# Substitutions in an antibody Fv against CutA

The target was the periplasmic divalent cation tolerance protein CutA from Sphingomonadaceae.

Target sequence: MSEKIALVYTLFGSTEEARRVAMILIEEKLIVCANHLAPVVSQYLWEGELVEDQEHPSLFKTSDSNVAATMARLKELHGYDTPAILSWLADRAEPAFDNWVKAQLQRT

Starting Fv, with heavy (HC) and light (LC) chains each numbered sequentially: VH: EVQLVQSGAEVKKPGESLKISCKGSGYTRGSPNSGWVRQMPGKGLEWMGIIYSNTSVTRYSPSFQGQVTISADKSITTAYLQWSSLKASDTAMYYCARDDDSKQTKFGYWGQGTLVTVSS VL: DIVMTQTPLSSPVTLGQPASISCRSSQSFFPLLLPLFLSWLQQRPGQPPRLLIYKASSRASGVPDRFSGSGAGTDFTLKISRVEAEDVGVYYCMQDMGSRITFGGGTKVEIK

Co-folded model of the target and the binder:
Amino acid sequence: MSEKIALVYTLFGSTEEARRVAMILIEEKLIVCANHLAPVVSQYLWEGELVEDQEHPSLFKTSDSNVAATMARLKELHGYDTPAILSWLADRAEPAFDNWVKAQLQRT
Amino acid sequence: EVQLVQSGAEVKKPGESLKISCKGSGYTRGSPNSGWVRQMPGKGLEWMGIIYSNTSVTRYSPSFQGQVTISADKSITTAYLQWSSLKASDTAMYYCARDDDSKQTKFGYWGQGTLVTVSS
Amino acid sequence: DIVMTQTPLSSPVTLGQPASISCRSSQSFFPLLLPLFLSWLQQRPGQPPRLLIYKASSRASGVPDRFSGSGAGTDFTLKISRVEAEDVGVYYCMQDMGSRITFGGGTKVEIK
């Protein structure tokens, strides 16, 4: 049974930041790839007031064993003080893609 | 304030081994990534490789793959560049450089350089 | 590897006059991303390189306003609006897109 693929989700203040951070994580072999999604409207309370912002979500793909390190590195690199960083496991993965993920994360 | 201090100049003979160092200080953030750059006398800059200290991953330029070893100590404060057998053509200035995570850019900080002279 | 070609190779300049240095990428699979990974370095005589410009146009800390970077796609320019004696040295463009970093060949700025 191969290790499961994990998805890591965060949002950036710009597409430029999202792309730069993704490249850093790929170079460090913390993730294999990133999907930069369409901009969203984010709603939340900030200091007691409702705010709306445009944000740029990204999905990063990695192995379960890399999730903690990837989330920590995202916190270090992220432009926000308290970024939303979430993860979950893919239940299954197509075998050729699963093998490709393992090969990309080899640290040799 | 981030500072990179490299080991002193070296005069060696062909066939000898050498390990030079680059010690960083003033980092207040995660694991910095360290790269090495060669500058031959009167020539430009050549990227040799990088170590990603958080994962211990190393990457080398094709010209330097198998020619040198890049490493770091466990504290990630010191990076090393090492030759098992020096050649006269290794005579050059060697710079370490480190990323600036706050600007998300490579080689925001540079060491003072280590002059390596290899001659008979 | 992405080849970075700089012109001119040498730029003798009268003190107080402008200088302009070009850097051209041979190819990029993602030309819209290259500005995010394009930097300029300054190397004064006898000194290590230092970062001048990152992300094509952002000045590094302590870099005077007379330095400006611009460009998009595969073509980038570093300008010095009024060259001072301390600006003498060699200027390199650098790209760090992908797993390999490459430098331009350098442009020597000198006072004539």

All structures and binding changes here were computed predictions, not measurements.

## The heavy-chain loops

The first candidate was HC D101E, and the predicted verdict was greatly reduced binding. In the starting design, HC Asp101 in CDR-H3 formed a salt bridge with CutA Arg73 and rested against Leu77, close to the like-charged Glu76. Glutamate kept the charge but added a methylene, and no reliable pose emerged. The extra reach may have been awkward among these mixed charges. The start remained the incumbent, meaning the best design so far and the parent of the next candidate.

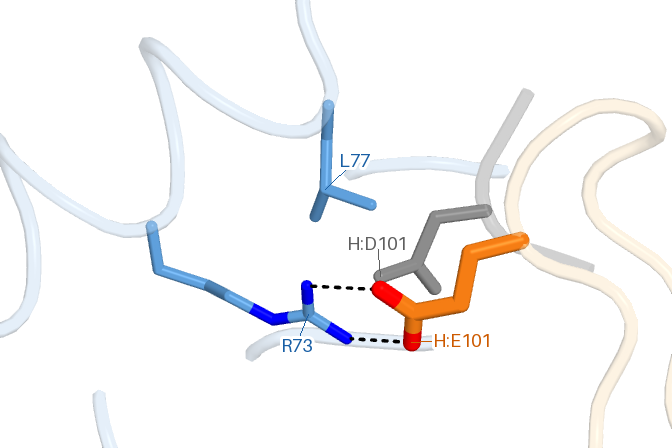
HC D101E beside CutA Arg73 and Leu77, with the old side chain gray, the new one orange and target residues blue. The close-ups each come from a single predicted structure, whose polar contacts are dashed; the text counts only contacts that most of the models share.

Against CutA, the HC Y52L candidate was predicted to perform far worse than the incumbent. HC Tyr52 in CDR-H2 lay against the target's Glu27 and Glu28, whereas the leucine version could not be placed with confidence. Leucine presumably made a poor replacement for a broad ring with a polar tip on this acidic surface.

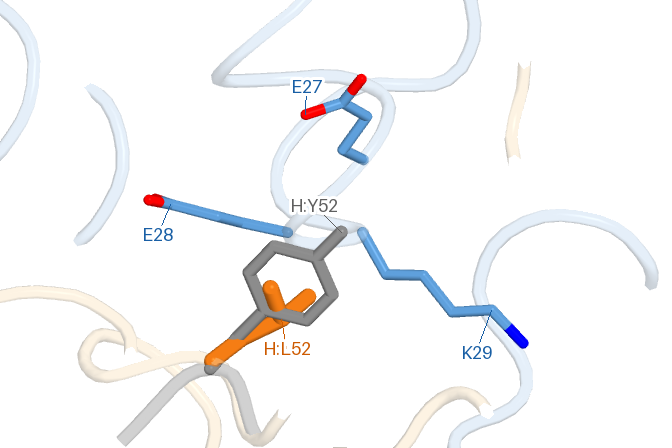
HC Y52L overlaid on the earlier pose, with CutA Glu27, Glu28 and Lys29.

The model suggested that HC S31Y/T55I severely hindered recognition. HC Ser31 in CDR-H1 had only grazed CutA Glu76, while HC Thr55 in CDR-H2 hydrogen-bonded to the backbone of CutA Glu28 and nestled against Leu30 and Arg107. The candidate had no dependable pose. Isoleucine removed a hydroxyl and tyrosine added considerable bulk, so either could have been responsible.

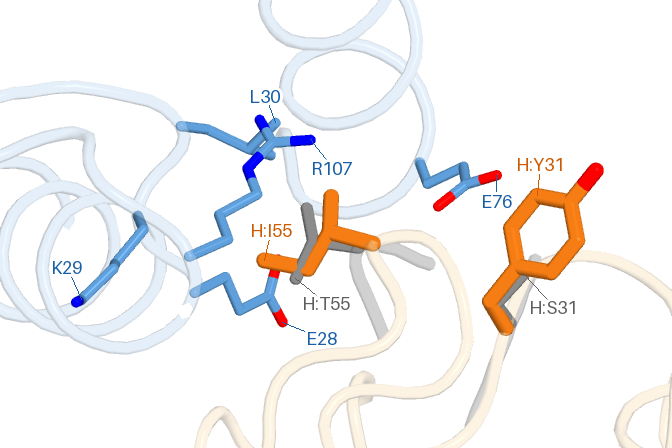
HC S31Y/T55I overlaid on the earlier pose, with CutA Glu28, Leu30, Glu76 and Arg107.

With HC V57D, recognition was expected to deteriorate sharply. HC Val57 in CDR-H2 leaned on CutA Lys29 and Arg107, yet an opposite charge there left the binding mode uncertain. Lysine and arginine have long hydrocarbon stems, which valine may have suited better than a short, strongly hydrated carboxylate did.

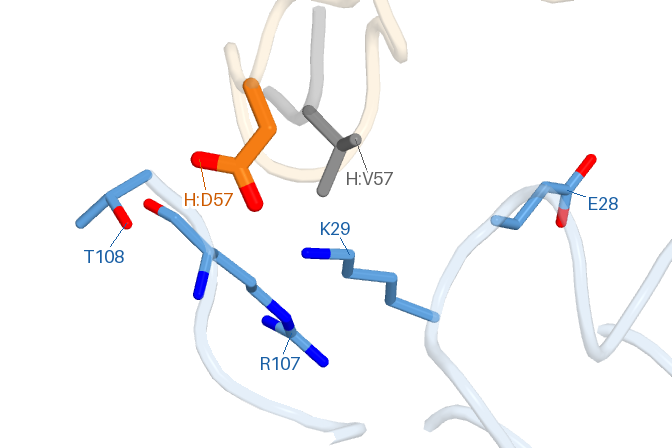
HC V57D overlaid on the earlier pose, with CutA Glu28, Lys29, Arg107 and Thr108.

The computed verdict on HC T55E was much weaker binding. No trustworthy pose showed what replaced threonine's contacts with CutA Glu28, Leu30 and Arg107. A charged glutamate cannot donate a side-chain hydrogen bond as threonine can, and it may also have been repelled by the target's Glu28.

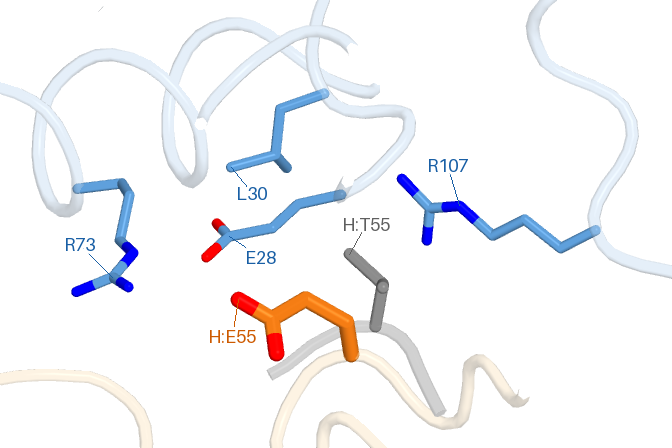
HC T55E overlaid on the earlier pose, with CutA Glu28, Leu30, Arg73 and Arg107.

The HC D99E candidate outperformed the incumbent in the predictions. HC Asp99 in CDR-H3 had made no consistent contact, but the longer glutamate reached CutA Arg73 to form a salt bridge, apparently outweighing its proximity to the target's Glu28 and Glu76.

Its neighbours adjusted too. HC Asp101 lost both its own bridge to CutA Arg73 and its unfavorable approach to Glu76. HC Tyr52 gained a hydrogen bond to CutA Glu27, HC Lys103 settled against CutA Glu76, and HC Asn54 traded its hydrogen bond with CutA Glu28 for contact with Leu30. HC D99E was carried forward.

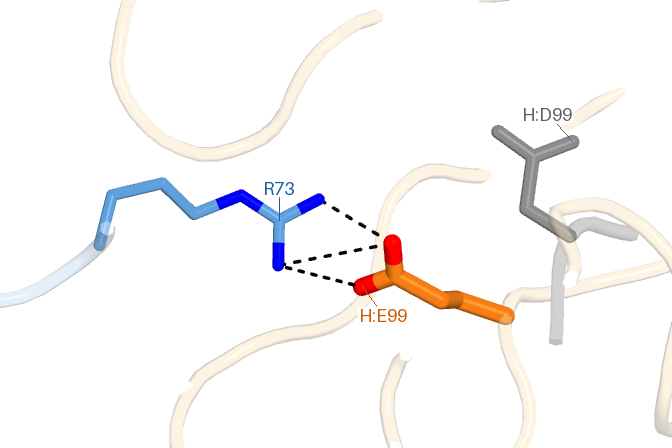
HC D99E beside CutA Arg73.

## CDR-L3 and CDR-H3

The model suggested that LC G98F enhanced recognition. LC Gly98 in CDR-L3 had merely brushed CutA Met23 and Glu27, whereas phenylalanine packed against Met23. Aromatic rings pair well with methionine's polarizable side chain, and covering this hydrophobic spot on the helix probably explained the gain. The substitution joined HC D99E in the incumbent.

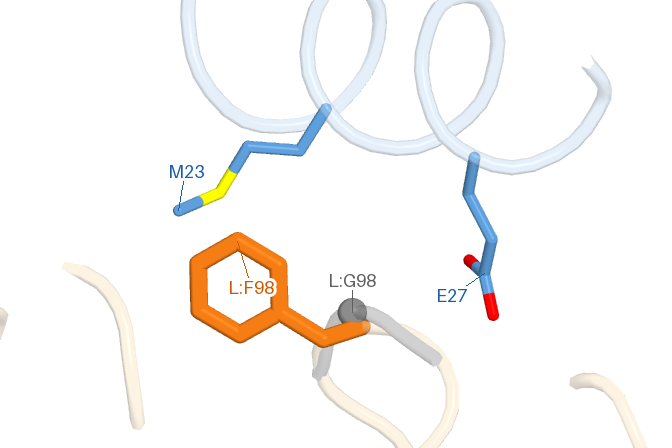
LC G98F beside CutA Met23 and Glu27.

With HC E99R/LC F98Y, recognition was expected to fall steeply. The incumbent had HC Glu99 bridged to CutA Arg73 and LC Phe98 against CutA Met23, but this candidate yielded no convincing complex. Facing an arginine with another arginine was a plausible cause, although its effect could not be separated from that of the added tyrosine hydroxyl.

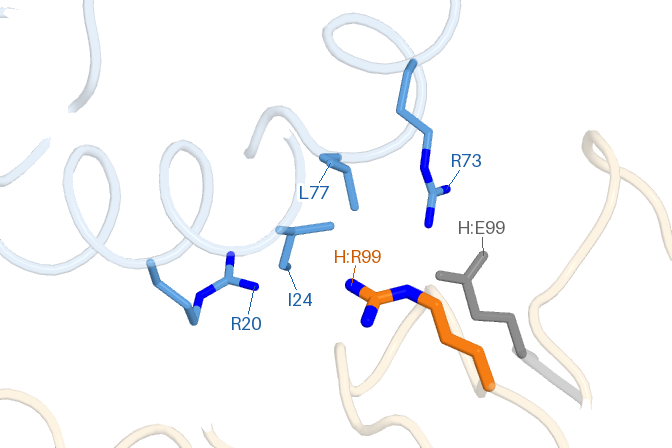
HC E99R among CutA Arg20, Ile24, Arg73 and Leu77.

## The light-chain loops

The predicted verdict on LC L32D/S99R was improved binding. In CDR-L1, LC Leu32 had scarcely reached CutA Glu16, and aspartate instead formed a salt bridge with the target's Arg19. In CDR-L3, LC Arg99 kept serine's backbone hydrogen bond and packing with CutA Glu27, but lost the side-chain hydrogen bond.

Elsewhere, HC Arg29 gained a hydrogen bond to the backbone of CutA Glu76, and HC Asn54 regained its bond to CutA Glu28. HC Gln104 lost its bond to CutA Arg20, and HC Lys103 came near the like-charged CutA Arg73. The new salt bridge offered a reasonable explanation, but neither substitution was tested alone. Both were kept.

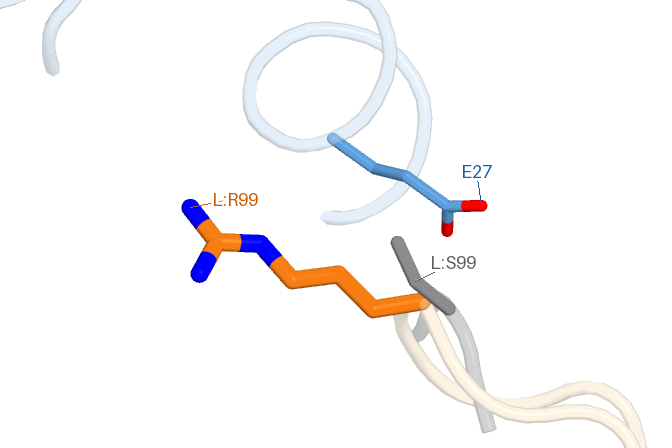
LC S99R beside CutA Glu27.

The LC F98L candidate was predicted to perform worse than the incumbent. By now LC Phe98 spanned CutA Met23, Ile26 and Glu27. Leucine retained only Met23, and the backbone hydrogen bond from LC Arg99 to CutA Glu27 disappeared. The ring seemed both to cover the helix and to hold its neighbour in position.

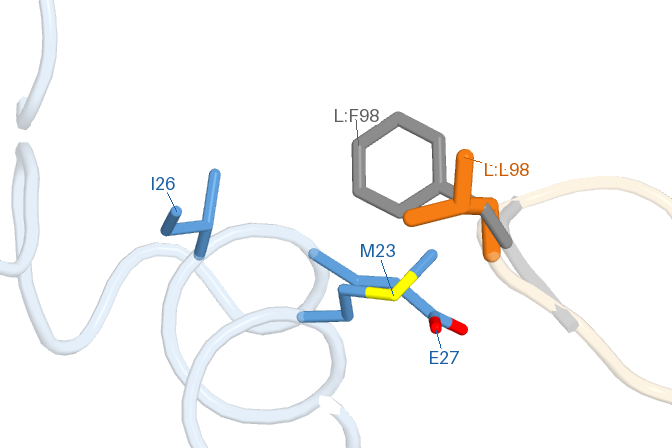
LC F98L beside CutA Met23, Ile26 and Glu27.

The model suggested that LC L33D strongly hindered recognition. LC Leu33 in CDR-L1 had rested on CutA Glu16 and Arg19. Aspartate formed a salt bridge with that arginine and touched CutA Met23, but HC Asn54 lost its hydrogen bond to CutA Glu28, and LC Arg99 its packing on CutA Glu27. The new bridge apparently could not repay these losses, and another carboxylate beside LC Asp32 may have added to the cost.

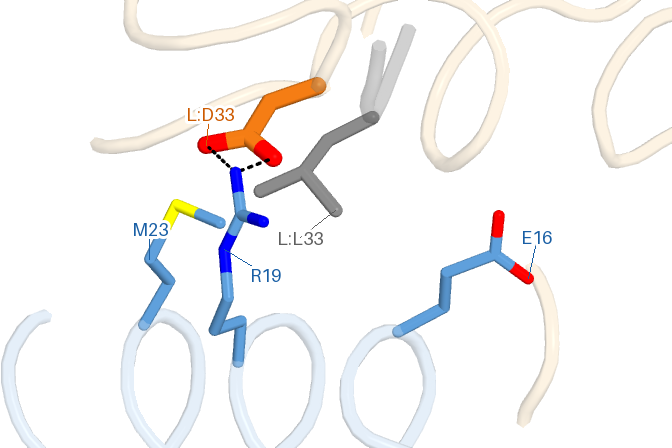
LC L33D beside CutA Glu16, Arg19 and Met23.

With LC L33W, recognition was expected to deteriorate badly. Leucine's fit against CutA Glu16 and Arg19 gave way to an unresolved binding mode. The indole may have been too large, though there were no reliable contacts to confirm that.

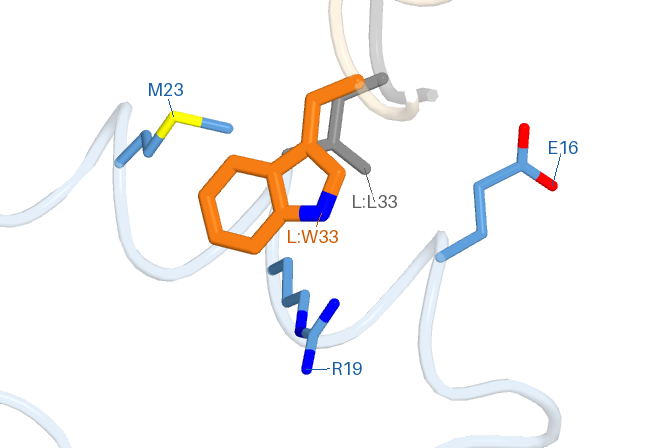
LC L33W beside CutA Glu16, Arg19 and Met23.

## CDR-H2 and CDR-H3

The computed verdict on HC T55W/K103Y was greatly reduced binding. HC Thr55 had been bonded to the backbone of CutA Glu28, beside Leu30 and Arg107, while HC Lys103 in CDR-H3 lay against CutA Glu76, near Arg73. The candidate could not be positioned reliably. Tryptophan may have crowded the threonine site, but the tyrosine could also have contributed.

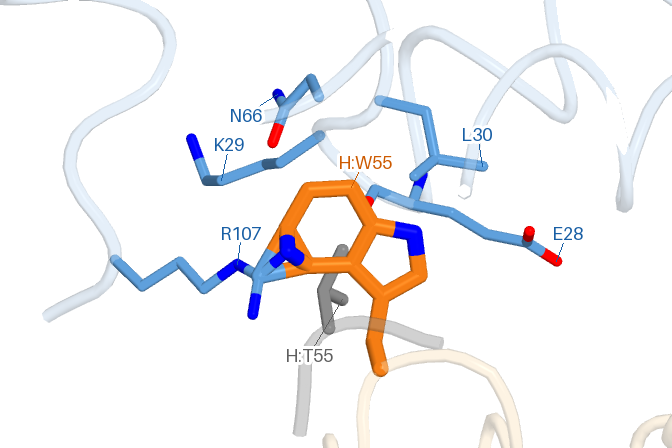
HC T55W among CutA Glu28, Lys29, Leu30, Asn66 and Arg107.

Against CutA, the HC T55D/K103Y candidate performed worse than the incumbent in the model. HC Asp55 formed a salt bridge with CutA Arg107 but gave up threonine's contacts with Glu28 and Leu30. HC Tyr103 still lay against CutA Glu76, without lysine's charge near Arg73. Hydrogen bonds from HC Arg29, Asn54 and Arg59 to the target were also lost, probably outweighing the new bridge. Since this candidate and the previous one shared HC K103Y, aspartate appeared less damaging than tryptophan at HC position 55.

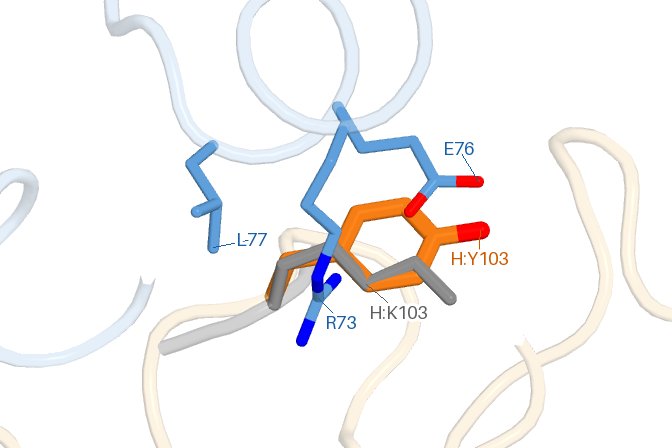
HC K103Y beside CutA Arg73, Glu76 and Leu77.

## CDR-L3 and CDR-H1

The model suggested that LC F98A hindered recognition. Where the ring had covered CutA Met23, Ile26 and Glu27, alanine only skimmed Glu27. As with leucine, LC Arg99 lost its backbone hydrogen bond, supporting the idea that phenylalanine helped seat the loop.

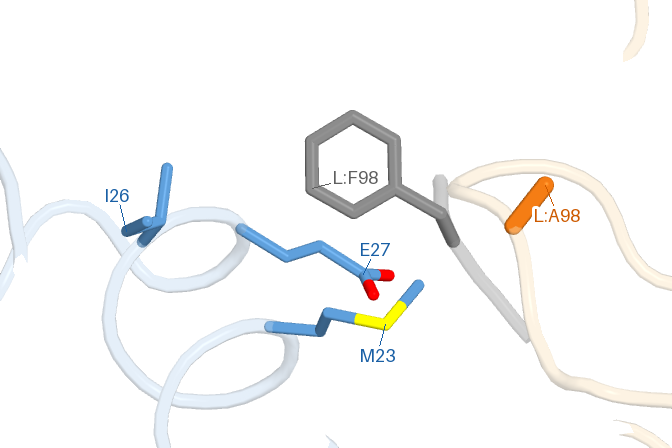
LC F98A beside CutA Met23, Ile26 and Glu27.

With HC G30A/LC F98M, recognition was expected to decline drastically. HC Gly30 in CDR-H1 had lightly touched CutA Glu76, and alanine made no lasting contact. LC Met98 preserved the packing on CutA Met23, Ile26 and Glu27, so the local contacts did not explain so large a drop.

The surrounding network did change. CutA Glu27 gained a salt bridge with HC Arg59 but lost its bridge with HC Lys106 and its bond to the LC Arg99 backbone. CutA Glu76 lost its bond with HC Arg29 and came near the like-charged HC Glu99. Either substitution could have caused these shifts, and neither was kept.

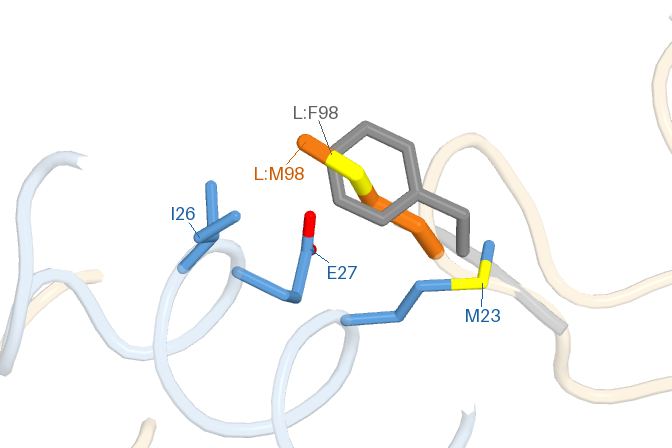
LC F98M beside CutA Met23, Ile26 and Glu27.

## The whole interface

The best design carried HC D99E and LC L32D/G98F/S99R. It had a confidently modelled interface and was predicted to bind far better than the start.

Final sequence: VH: EVQLVQSGAEVKKPGESLKISCKGSGYTRGSPNSGWVRQMPGKGLEWMGIIYSNTSVTRYSPSFQGQVTISADKSITTAYLQWSSLKASDTAMYYCAREDDSKQTKFGYWGQGTLVTVSS VL: DIVMTQTPLSSPVTLGQPASISCRSSQSFFPDLLPLFLSWLQQRPGQPPRLLIYKASSRASGVPDRFSGSGAGTDFTLKISRVEAEDVGVYYCMQDMFRRITFGGGTKVEIK

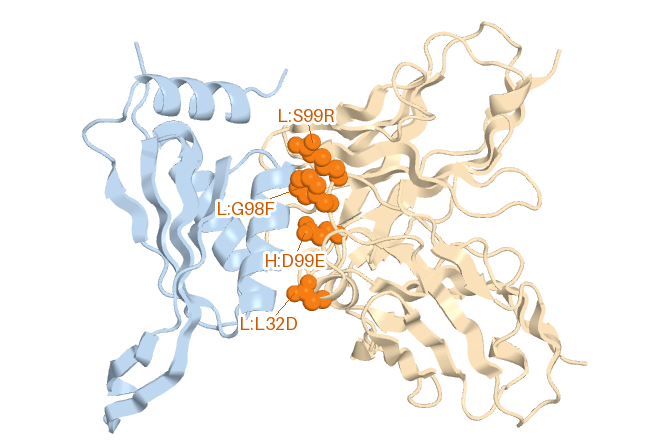
The final complex, with CutA pale blue, the Fv pale orange and side chains that differ from the start as orange spheres.

On the light chain, the predictions favored phenylalanine at LC 98 over CutA Met23, Ile26 and Glu27, and leucine at LC 33 against CutA Glu16 and Arg19. As a pair, they also favored aspartate at LC 32 facing CutA Arg19 and arginine at LC 99. On the heavy chain, they preferred glutamate at HC 99, long enough to reach CutA Arg73, but the shorter aspartate at HC 101. The target's stretch from Glu27 to Leu30 was best served by tyrosine at HC 52, a small hydrogen-bonding threonine at HC 55 and a nonpolar valine at HC 57.

The predictions argued against shrinking LC Phe98, replacing LC Leu33 with a bulky ring, or disturbing the hydrogen bonds around CutA Glu27 and Glu28. They also disfavored acids at LC 33, HC 55 and HC 57, despite nearby target arginines. New salt bridges accompanied predicted gains only where the replaced residue had made little contact.